Fitting a helical minibinder to a PemK/MazF family toxin

A surface that mixes small hydrophobic side chains, exposed loop backbone and charged groups poses an awkward chemical problem: a binder has to cover the greasy parts while compensating the polar atoms for any water it displaces. The site considered here, on a PemK/MazF family toxin from a type II toxin-antitoxin system of Actinomycetota, has all three features.

The target sequence is: MRTVVTRGSVYWIDLDKRRPCVVVSSPEVLGVDVWQTHVVPLSSNINRAGLAGNIALEATVTGLSKDAVAVPLGLELIDRGWLVDRTGPLPPALLDAIDDSVRAVLGL

The starting binder, a helical protein of 86 residues, is: METEEERLEREFVESYMDSALTQYRVGEASGRAEEAVEFFAEIVIRVLARDPEKREIAAKFGIRTEEEFVEYFRRWLAERRRLGLN

The predicted pose of the binder on its target:
Amino acid sequence: MRTVVTRGSVYWIDLDKRRPCVVVSSPEVLGVDVWQTHVVPLSSNINRAGLAGNIALEATVTGLSKDAVAVPLGLELIDRGWLVDRTGPLPPALLDAIDDSVRAVLGL
Amino acid sequence: METEEERLEREFVESYMDSALTQYRVGEASGRAEEAVEFFAEIVIRVLARDPEKREIAAKFGIRTEEEFVEYFRRWLAERRRLGLN
Repeated sequence: MRTVVTRGSVYWIDLDKRRPCVVVSSPEVLGVDVWQTHVVPLSSNINRAGLAGNIALEATVTGLSKDAVAVPLGLELIDRGWLVDRTGPLPPALLDAIDDSVRAVLGL
Repeated sequence: METEEERLEREFVESYMDSALTQYRVGEASGRAEEAVEFFAEIVIRVLARDPEKREIAAKFGIRTEEEFVEYFRRWLAERRRLGLN
């Protein structure tokens, strides 16, 4: 069975090196039998906060060990099978902010 | 007594205030806490513009513009500090 992937949840991408991300694919896309999903990468470099619509995320809301910054410009398509170690879903307000920045990156 | 709807609406607004506080705290590290909150307010107003239900809820709390969001956050933060909350 395909791994269940939840929009707005924080995951690690387990490929070459583990890196954290937030799943942003719509529930409709996640509900169909496709093998990929869109994610926004999380960076531990908090100096990137406030650049190009990046969103600050405290460790307490992500479940990560350090504060992070969501980097919508890094939006990418990845294999769902690479997503492991789900850590807490983001609060709706932060997910809404990430969504807004993705729209800006894409010109929508 | 607060209804379930009123509780959910209050929790909705609190979610945005908590998220604004995150931007404030990260911004403090670079002396840009106020700018960070103002930037976040711009995002929130764009989100509300696209979502009539959220906009209606925010309006019940007096939040319709970026300035009103920032003013609400400042009062909220001041009360939080008065109560000894972080």

All structures here are computer models, and every effect on binding is predicted from them rather than measured. Each variant is compared with the parent sequence, meaning the best design at that point. Substitutions are always in the binder.

1. I43V trims an isoleucine in the binder's second helix that rests against the target's Ala97 and Asp100. The substitution is predicted to be tolerated, with no gain, so the parent sequence stays. Valine reaches the same residues, which suggests that the extra carbon contributes little in this setting.

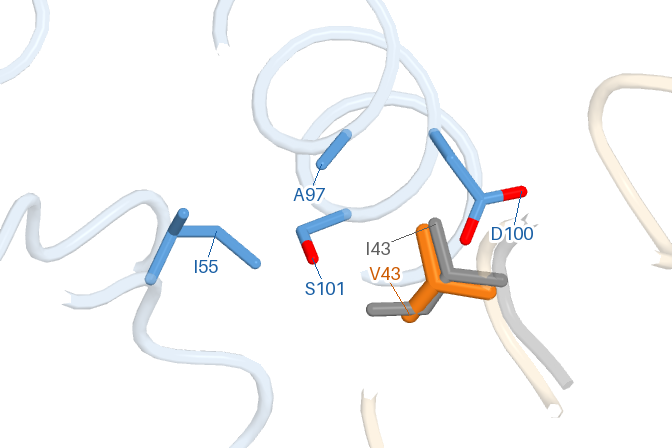
I43V is shown with the old side chain in gray, the new one in orange, and target residues Ile55, Ala97, Asp100 and Ser101 in blue. The close-ups each come from a single predicted structure, whose polar contacts are dashed; only those that persist from model to model count as bonds in the text.

2. F39N and V47I both alter the second helix, where Phe39 lies against the target's Gly53 and Val47 meets its Asp96. The pair is predicted to be strongly advantageous and is carried forward. Asn39 touches the target's Ala52 and hydrogen-bonds to the backbone of Gly53 and Asn54, while Ile47 spans its Asp96 and Asp100. Elsewhere, binder residues Thr22, Val26 and Ile43 gain contacts. An amide plausibly suits exposed loop backbone better than a phenyl ring does, though the benefit cannot be assigned to either substitution alone.

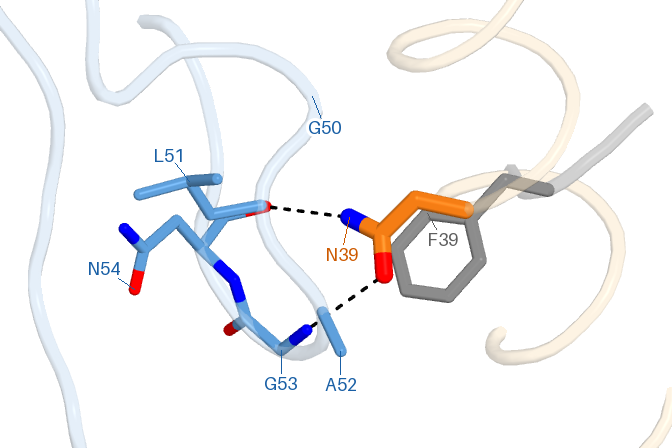
F39N is shown beside the target loop from Gly50 to Asn54.

3. T22I replaces a first-helix threonine that touches the target's Leu57 and Glu58 and hydrogen-bonds to the latter. This variant is predicted to be advantageous and becomes the parent sequence. Isoleucine gives up the hydrogen bond but keeps both neighbors and also reaches the target's Val61. The added hydrophobic contact probably outweighs a polar bond that water can replace.

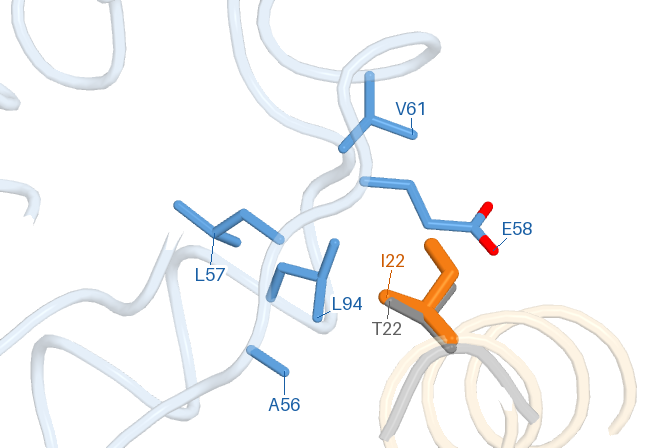
T22I appears among target residues including Leu57, Glu58 and Val61.

4. R25F puts an aromatic ring in place of a first-helix arginine that forms a salt bridge with the target's Glu58. The change is predicted to be damaging, and Arg25 stays. Phe25 only grazes the glutamate, so a charge pair seems to have been lost with little packing in return.

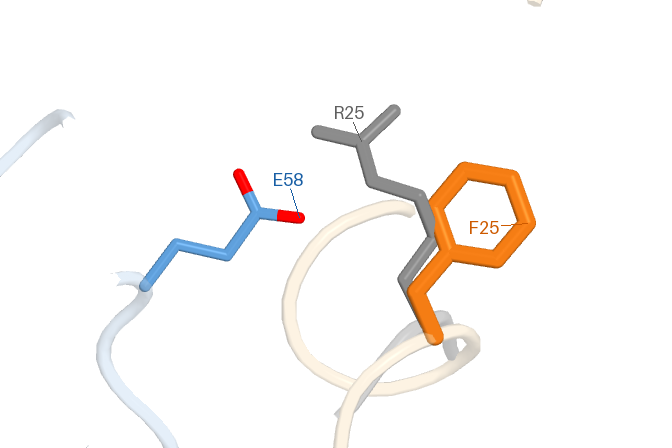
R25F is shown opposite the target's Glu58.

5. A29K and S30V change the end of the first helix, where Ala29 hardly reaches the target's Ile46 and Ser30 sits against its Asn47. Together they are predicted to be advantageous, and both join the parent sequence. Lys29 lies along the target's Ile46 and forms a salt bridge with its Asp67, while Val30 contacts Ile46 and Asn47. The binder's Arg32 also gains a hydrogen bond to the target backbone at Ala49. Better coverage of Ile46 and the new charge pair may both contribute.

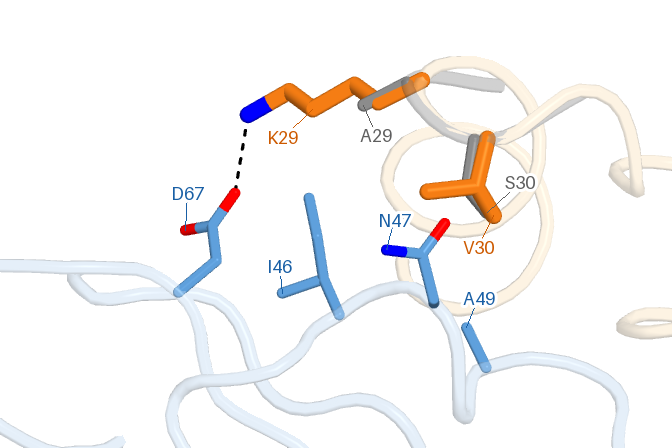
A29K and S30V are drawn with target residues Ile46, Asn47, Ala49 and Asp67.

6. R25A cuts the arginine paired with the target's Glu58 back to a methyl group. This is predicted to be damaging and is not kept. Ala25 makes almost no contact with the glutamate, and a new hydrogen bond from the binder's Asn39 to the target backbone at Leu51 does not make up the difference. With both a large and a small neutral residue falling short, the missing salt bridge is the likely cause.

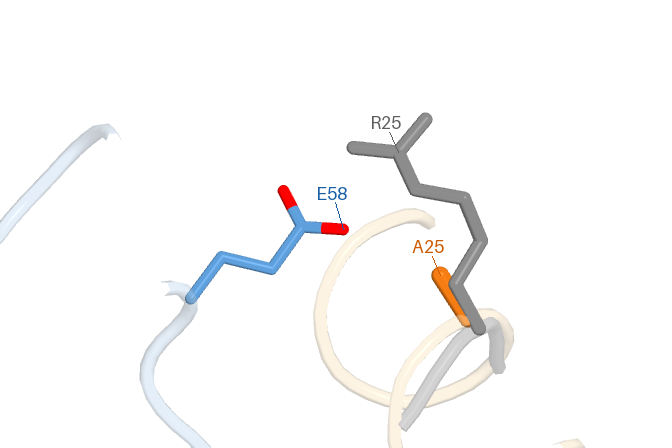
R25A is shown with Glu58 of the target.

7. Q23I and N39F replace two binder amides with hydrophobic groups. Gln23, in the first helix, touches the target's Ala56 and hydrogen-bonds to its backbone, while Asn39 bonds to the target backbone at Gly53 and Asn54. The combination is predicted to be severely damaging and is dropped. Ile23 meets the target's Ala56 and Leu94, and Phe39 its Gly50, Gly53 and Ile55, but the hydrogen bonds vanish, and the binder's Ile43 and Ile47 lose some packing. Covering backbone polar groups without giving them partners is probably costly, although each position's share is unknown.

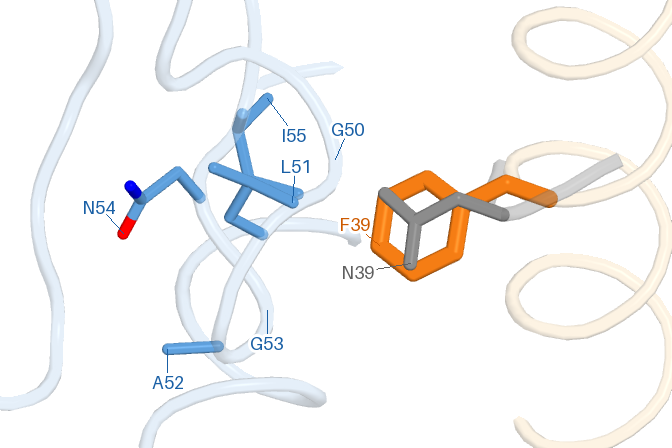
N39F is drawn against target residues Gly50 through Ile55.

8. K29H changes the lysine that contacts the target's Ile46 and Asp67, and I47Q changes the isoleucine lying across its Asp96 and Asp100. The predicted effect is strongly damaging, so the parent sequence stands. His29 still touches Ile46 but forms no salt bridge, and Gln47 retains only Asp100. The binder's Tyr16 and Arg32 also lose hydrogen bonds, to the target's Asp96 and Ala49 respectively. Weakening both ends of the interface at once may explain the size of the drop.

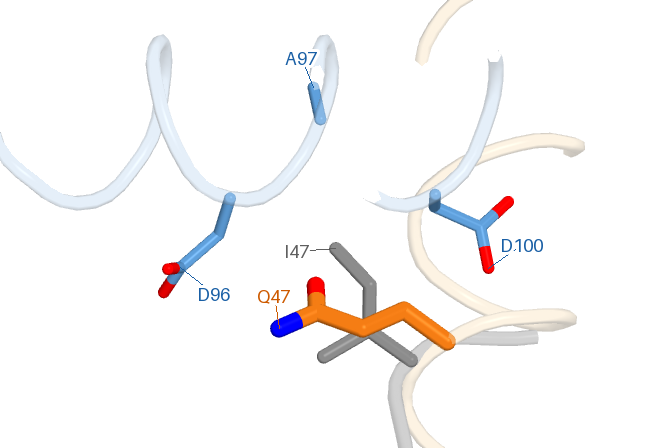
I47Q appears beside target residues Asp96, Ala97 and Asp100.

9. R25L and K54Y each replace a salt-bridging residue: Arg25 pairs with the target's Glu58, and Lys54, in the binder's third helix, with its Asp96. This variant is predicted to be damaging and is set aside. Leu25 and Tyr54 merely brush those acids. Given the earlier substitutions at position 25, losing the arginine could be enough to account for the result.

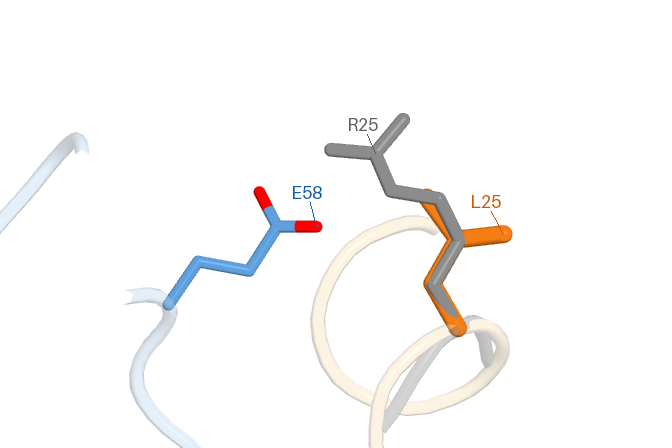
R25L is shown next to the target's Glu58.

10. I22F enlarges the binder residue nestled against the target's Leu57, Glu58 and Val61. The substitution is predicted to be damaging, and Ile22 remains. The ring keeps Glu58 and Val61 and reaches the target's Leu94, but loses Leu57. This patch appears to favor a compact, branched shape over sheer hydrophobic bulk.

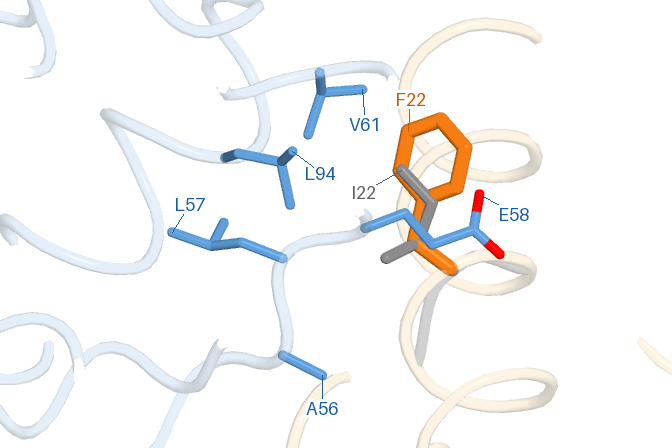
I22F is drawn with target residues Ala56, Leu57, Glu58, Val61 and Leu94.

11. F40K introduces a charge in the second helix, where Phe40 rests on the target's Ala97. It is predicted to be severely damaging and is not carried forward. The variant has no reliably modelled binding arrangement, so its contacts cannot be read. One reasonable inference is that lysine removes hydrophobic packing and brings a charge to a spot poorly suited to one.

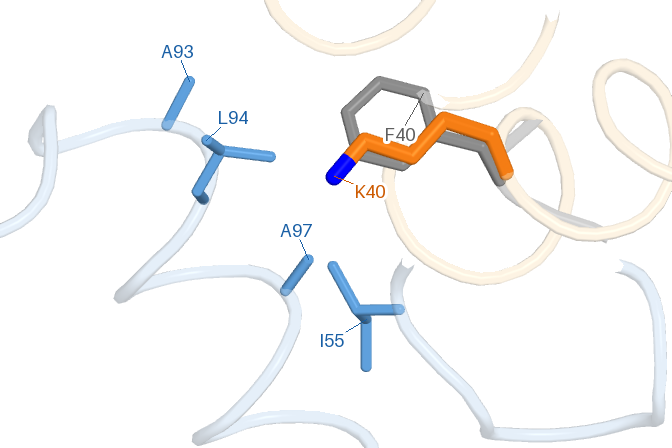
F40K is overlaid on the parent's pose, near target residues Ile55, Ala93, Leu94 and Ala97.

12. S19V alters a first-helix serine touching the target's Leu94, while K54E reverses the charge paired with its Asp96. The pair is predicted to be damaging, and neither is kept. Val19 contacts the target's Ala93 as well as Leu94, and Glu54 finds no lasting partner. Repulsion from the acidic target helix or an awkward fit for valine could be responsible, but the contacts do not settle it.

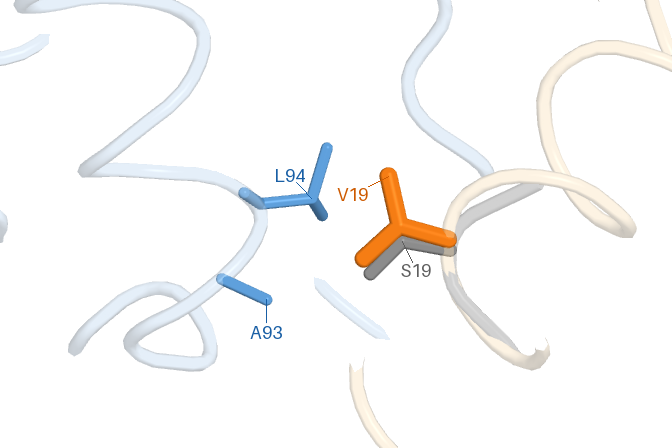
S19V is shown with the target's Ala93 and Leu94.

13. S19A and K54L revisit the same binder positions, the serine against the target's Leu94 and the lysine paired with its Asp96. They are predicted to be tolerated, leaving the parent sequence unchanged. Ala19 preserves the Leu94 contact, whereas Leu54 has no consistent contact with the target. The salt bridge from position 54 therefore looks more dispensable than the one from position 25.

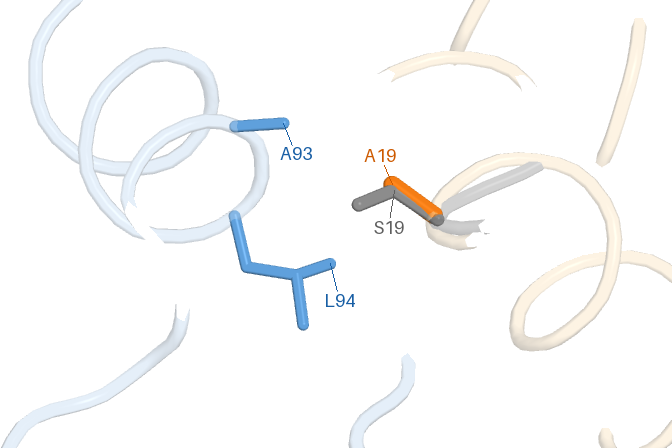
S19A appears beside target residues Ala93 and Leu94.

14. G27L adds a side chain at a first-helix glycine that only skims the target's Ala49. The change is predicted to be damaging, so glycine stays. Leu27 does pack against Ala49, but the binder's Val30 loses the target's Asn47, and its Arg32 loses hydrogen bonds to the backbone of Asn47 and Ala49. The leucine probably acts as a wedge where the two proteins need to approach closely.

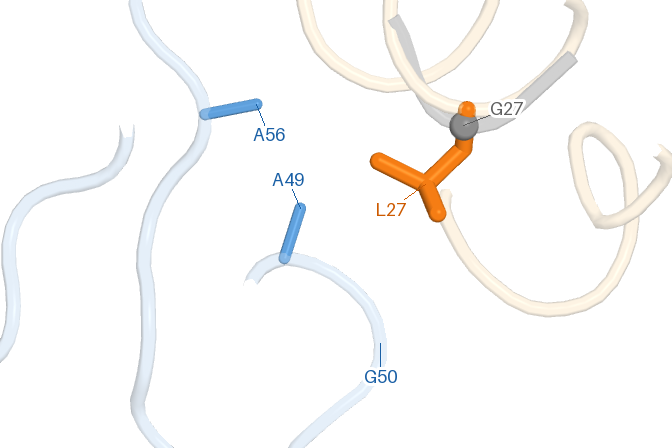
G27L is drawn with target residues Ala49, Gly50 and Ala56.

15. I47T and R50I modify the second helix. Ile47 covers the target's Asp96 and Asp100, and Arg50 forms a salt bridge with Asp100 while lying against the target's like-charged Arg103. The variant is predicted to be damaging and is dropped. Thr47 makes only glancing contacts, and Ile50 touches Arg103 alone. Any relief from repulsion seems too small to repay the lost packing and charge pair.

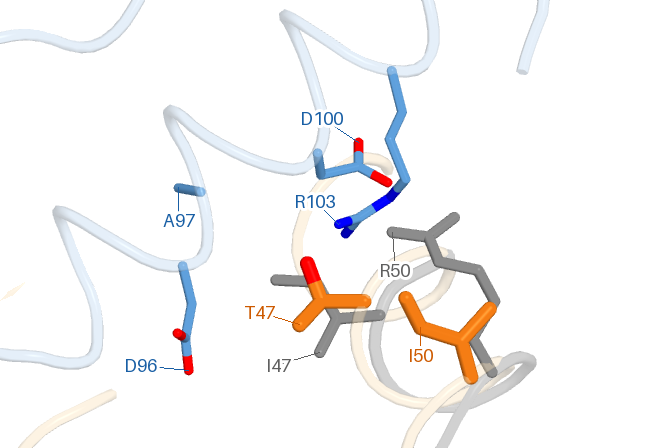
I47T and R50I are shown facing the target's Asp96, Ala97, Asp100 and Arg103.

16. R32H replaces a binder loop arginine that hydrogen-bonds to the target backbone at Asn47 and Ala49, and I43E replaces the isoleucine against the target's Ile55, Ala97 and Asp100. The predicted effect is damaging, and the parent sequence is retained. His32 touches the target's Gly50 without those bonds, and Glu43 sits close to the like-charged Asp100. The binder's Asn39 also trades its bonds to Gly53 and Asn54 for one to Gly50. Repulsion and disturbed backbone bonding are both plausible causes.

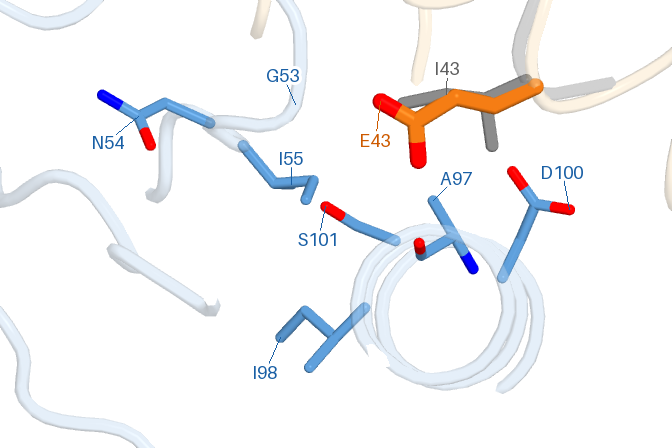
I43E appears among target residues including Ile55, Ala97 and Asp100.

17. S19A, now alone, removes the hydroxyl from the serine beside the target's Leu94. It is predicted to be tolerated, with no advantage, so Ser19 stays. Alanine makes the same contact, implying that the hydroxyl matters little. It also becomes unlikely that S19A masks a substantial cost of K54L in variant 13.

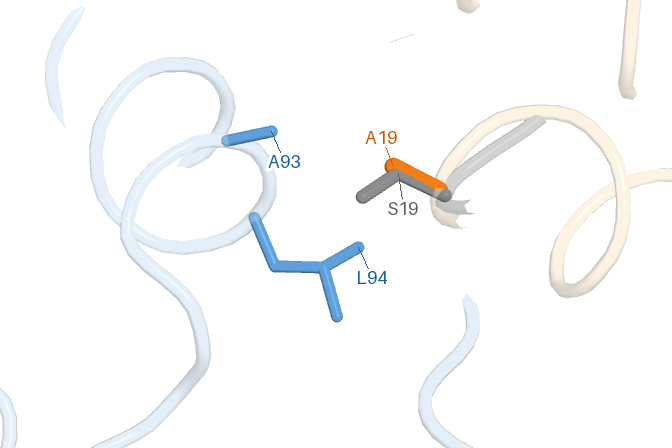
S19A is shown against Ala93 and Leu94 of the target.

18. N39E changes the asparagine that touches the target's Ala52 and bonds to its Gly53 and Asn54, while I43H changes the isoleucine against its Ile55, Ala97 and Asp100. The two are predicted to be tolerated together, and the parent sequence holds. Glu39 keeps Ala52 and the backbone bond to Gly53. His43 loses Ile55 but contacts the target's Ala97, Asp100 and Ser101, hydrogen-bonding to Asp100. Each substitution may be neutral, or a gain at one position may offset a loss at the other.

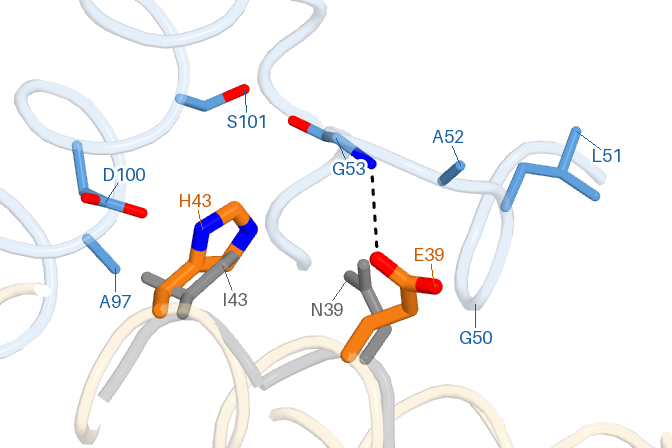
N39E and I43H are drawn with target residues including Ala52, Gly53, Asp100 and Ser101.

19. Q23W puts an indole in place of the glutamine bonded to the backbone of the target's Ala56, and K29N shortens the lysine that meets its Ile46 and Asp67. This variant is predicted to be severely damaging and is not kept. No dependable bound structure emerges, so there are no contacts to explain the loss. Tryptophan may be too large for the space, and asparagine cannot form a salt bridge, but their effects are not separated.

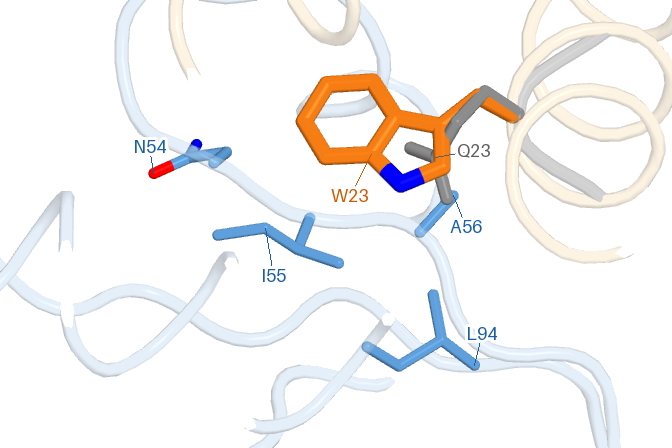
Q23W is overlaid on the parent's pose, beside target residues Asn54, Ile55, Ala56 and Leu94.

The best design overall is variant 5, which carries T22I, A29K, S30V, F39N and V47I. It is predicted to be strongly advantageous relative to the start, and its interface is modelled with confidence.

Its sequence is: METEEERLEREFVESYMDSALIQYRVGEKVGRAEEAVENFAEIVIRILARDPEKREIAAKFGIRTEEEFVEYFRRWLAERRRLGLN

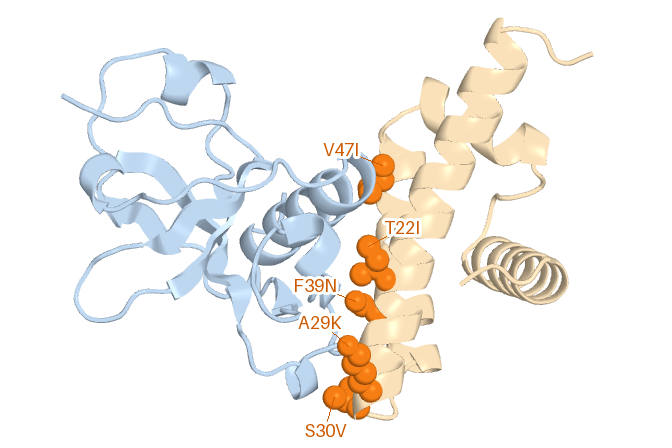
The whole final complex has the target in pale blue and the binder in pale orange, with side chains that differ from the start as orange spheres.

Along the binder's first helix, the predictions favor a branched hydrophobic residue at position 22, against the target's Leu57 and Val61, and an arginine at 25 to pair with its Glu58. Glycine at 27 leaves room for the target loop. Lys29 and Val30 are favored as a pair, covering the target's Ile46 while the lysine reaches its Asp67.

Where the target exposes backbone, the favored designs supply hydrogen-bonding side chains: binder Gln23 for target Ala56, Arg32 for Asn47 and Ala49, and Asn39 for Gly53 and Asn54. The evidence for these comes from paired substitutions. Against the target's helix, the predictions favor binder Phe40 on target Ala97, with Ile47 and Arg50 around target Asp100. The binder's Tyr16, Val26 and Arg46 also make contacts but are untested. There is more latitude at binder position 19, which accepts alanine, at 43, which accepts valine or (alongside Glu39) histidine, and at 54, whose salt bridge appears optional.

The predictions argue against lysine at binder position 40, neutral residues at 25, an aromatic ring at 22 and bulk at 27. More tentatively, they disfavor acids facing the target's Asp96 and Asp100, and hydrophobic replacements for the side chains that bond to its backbone.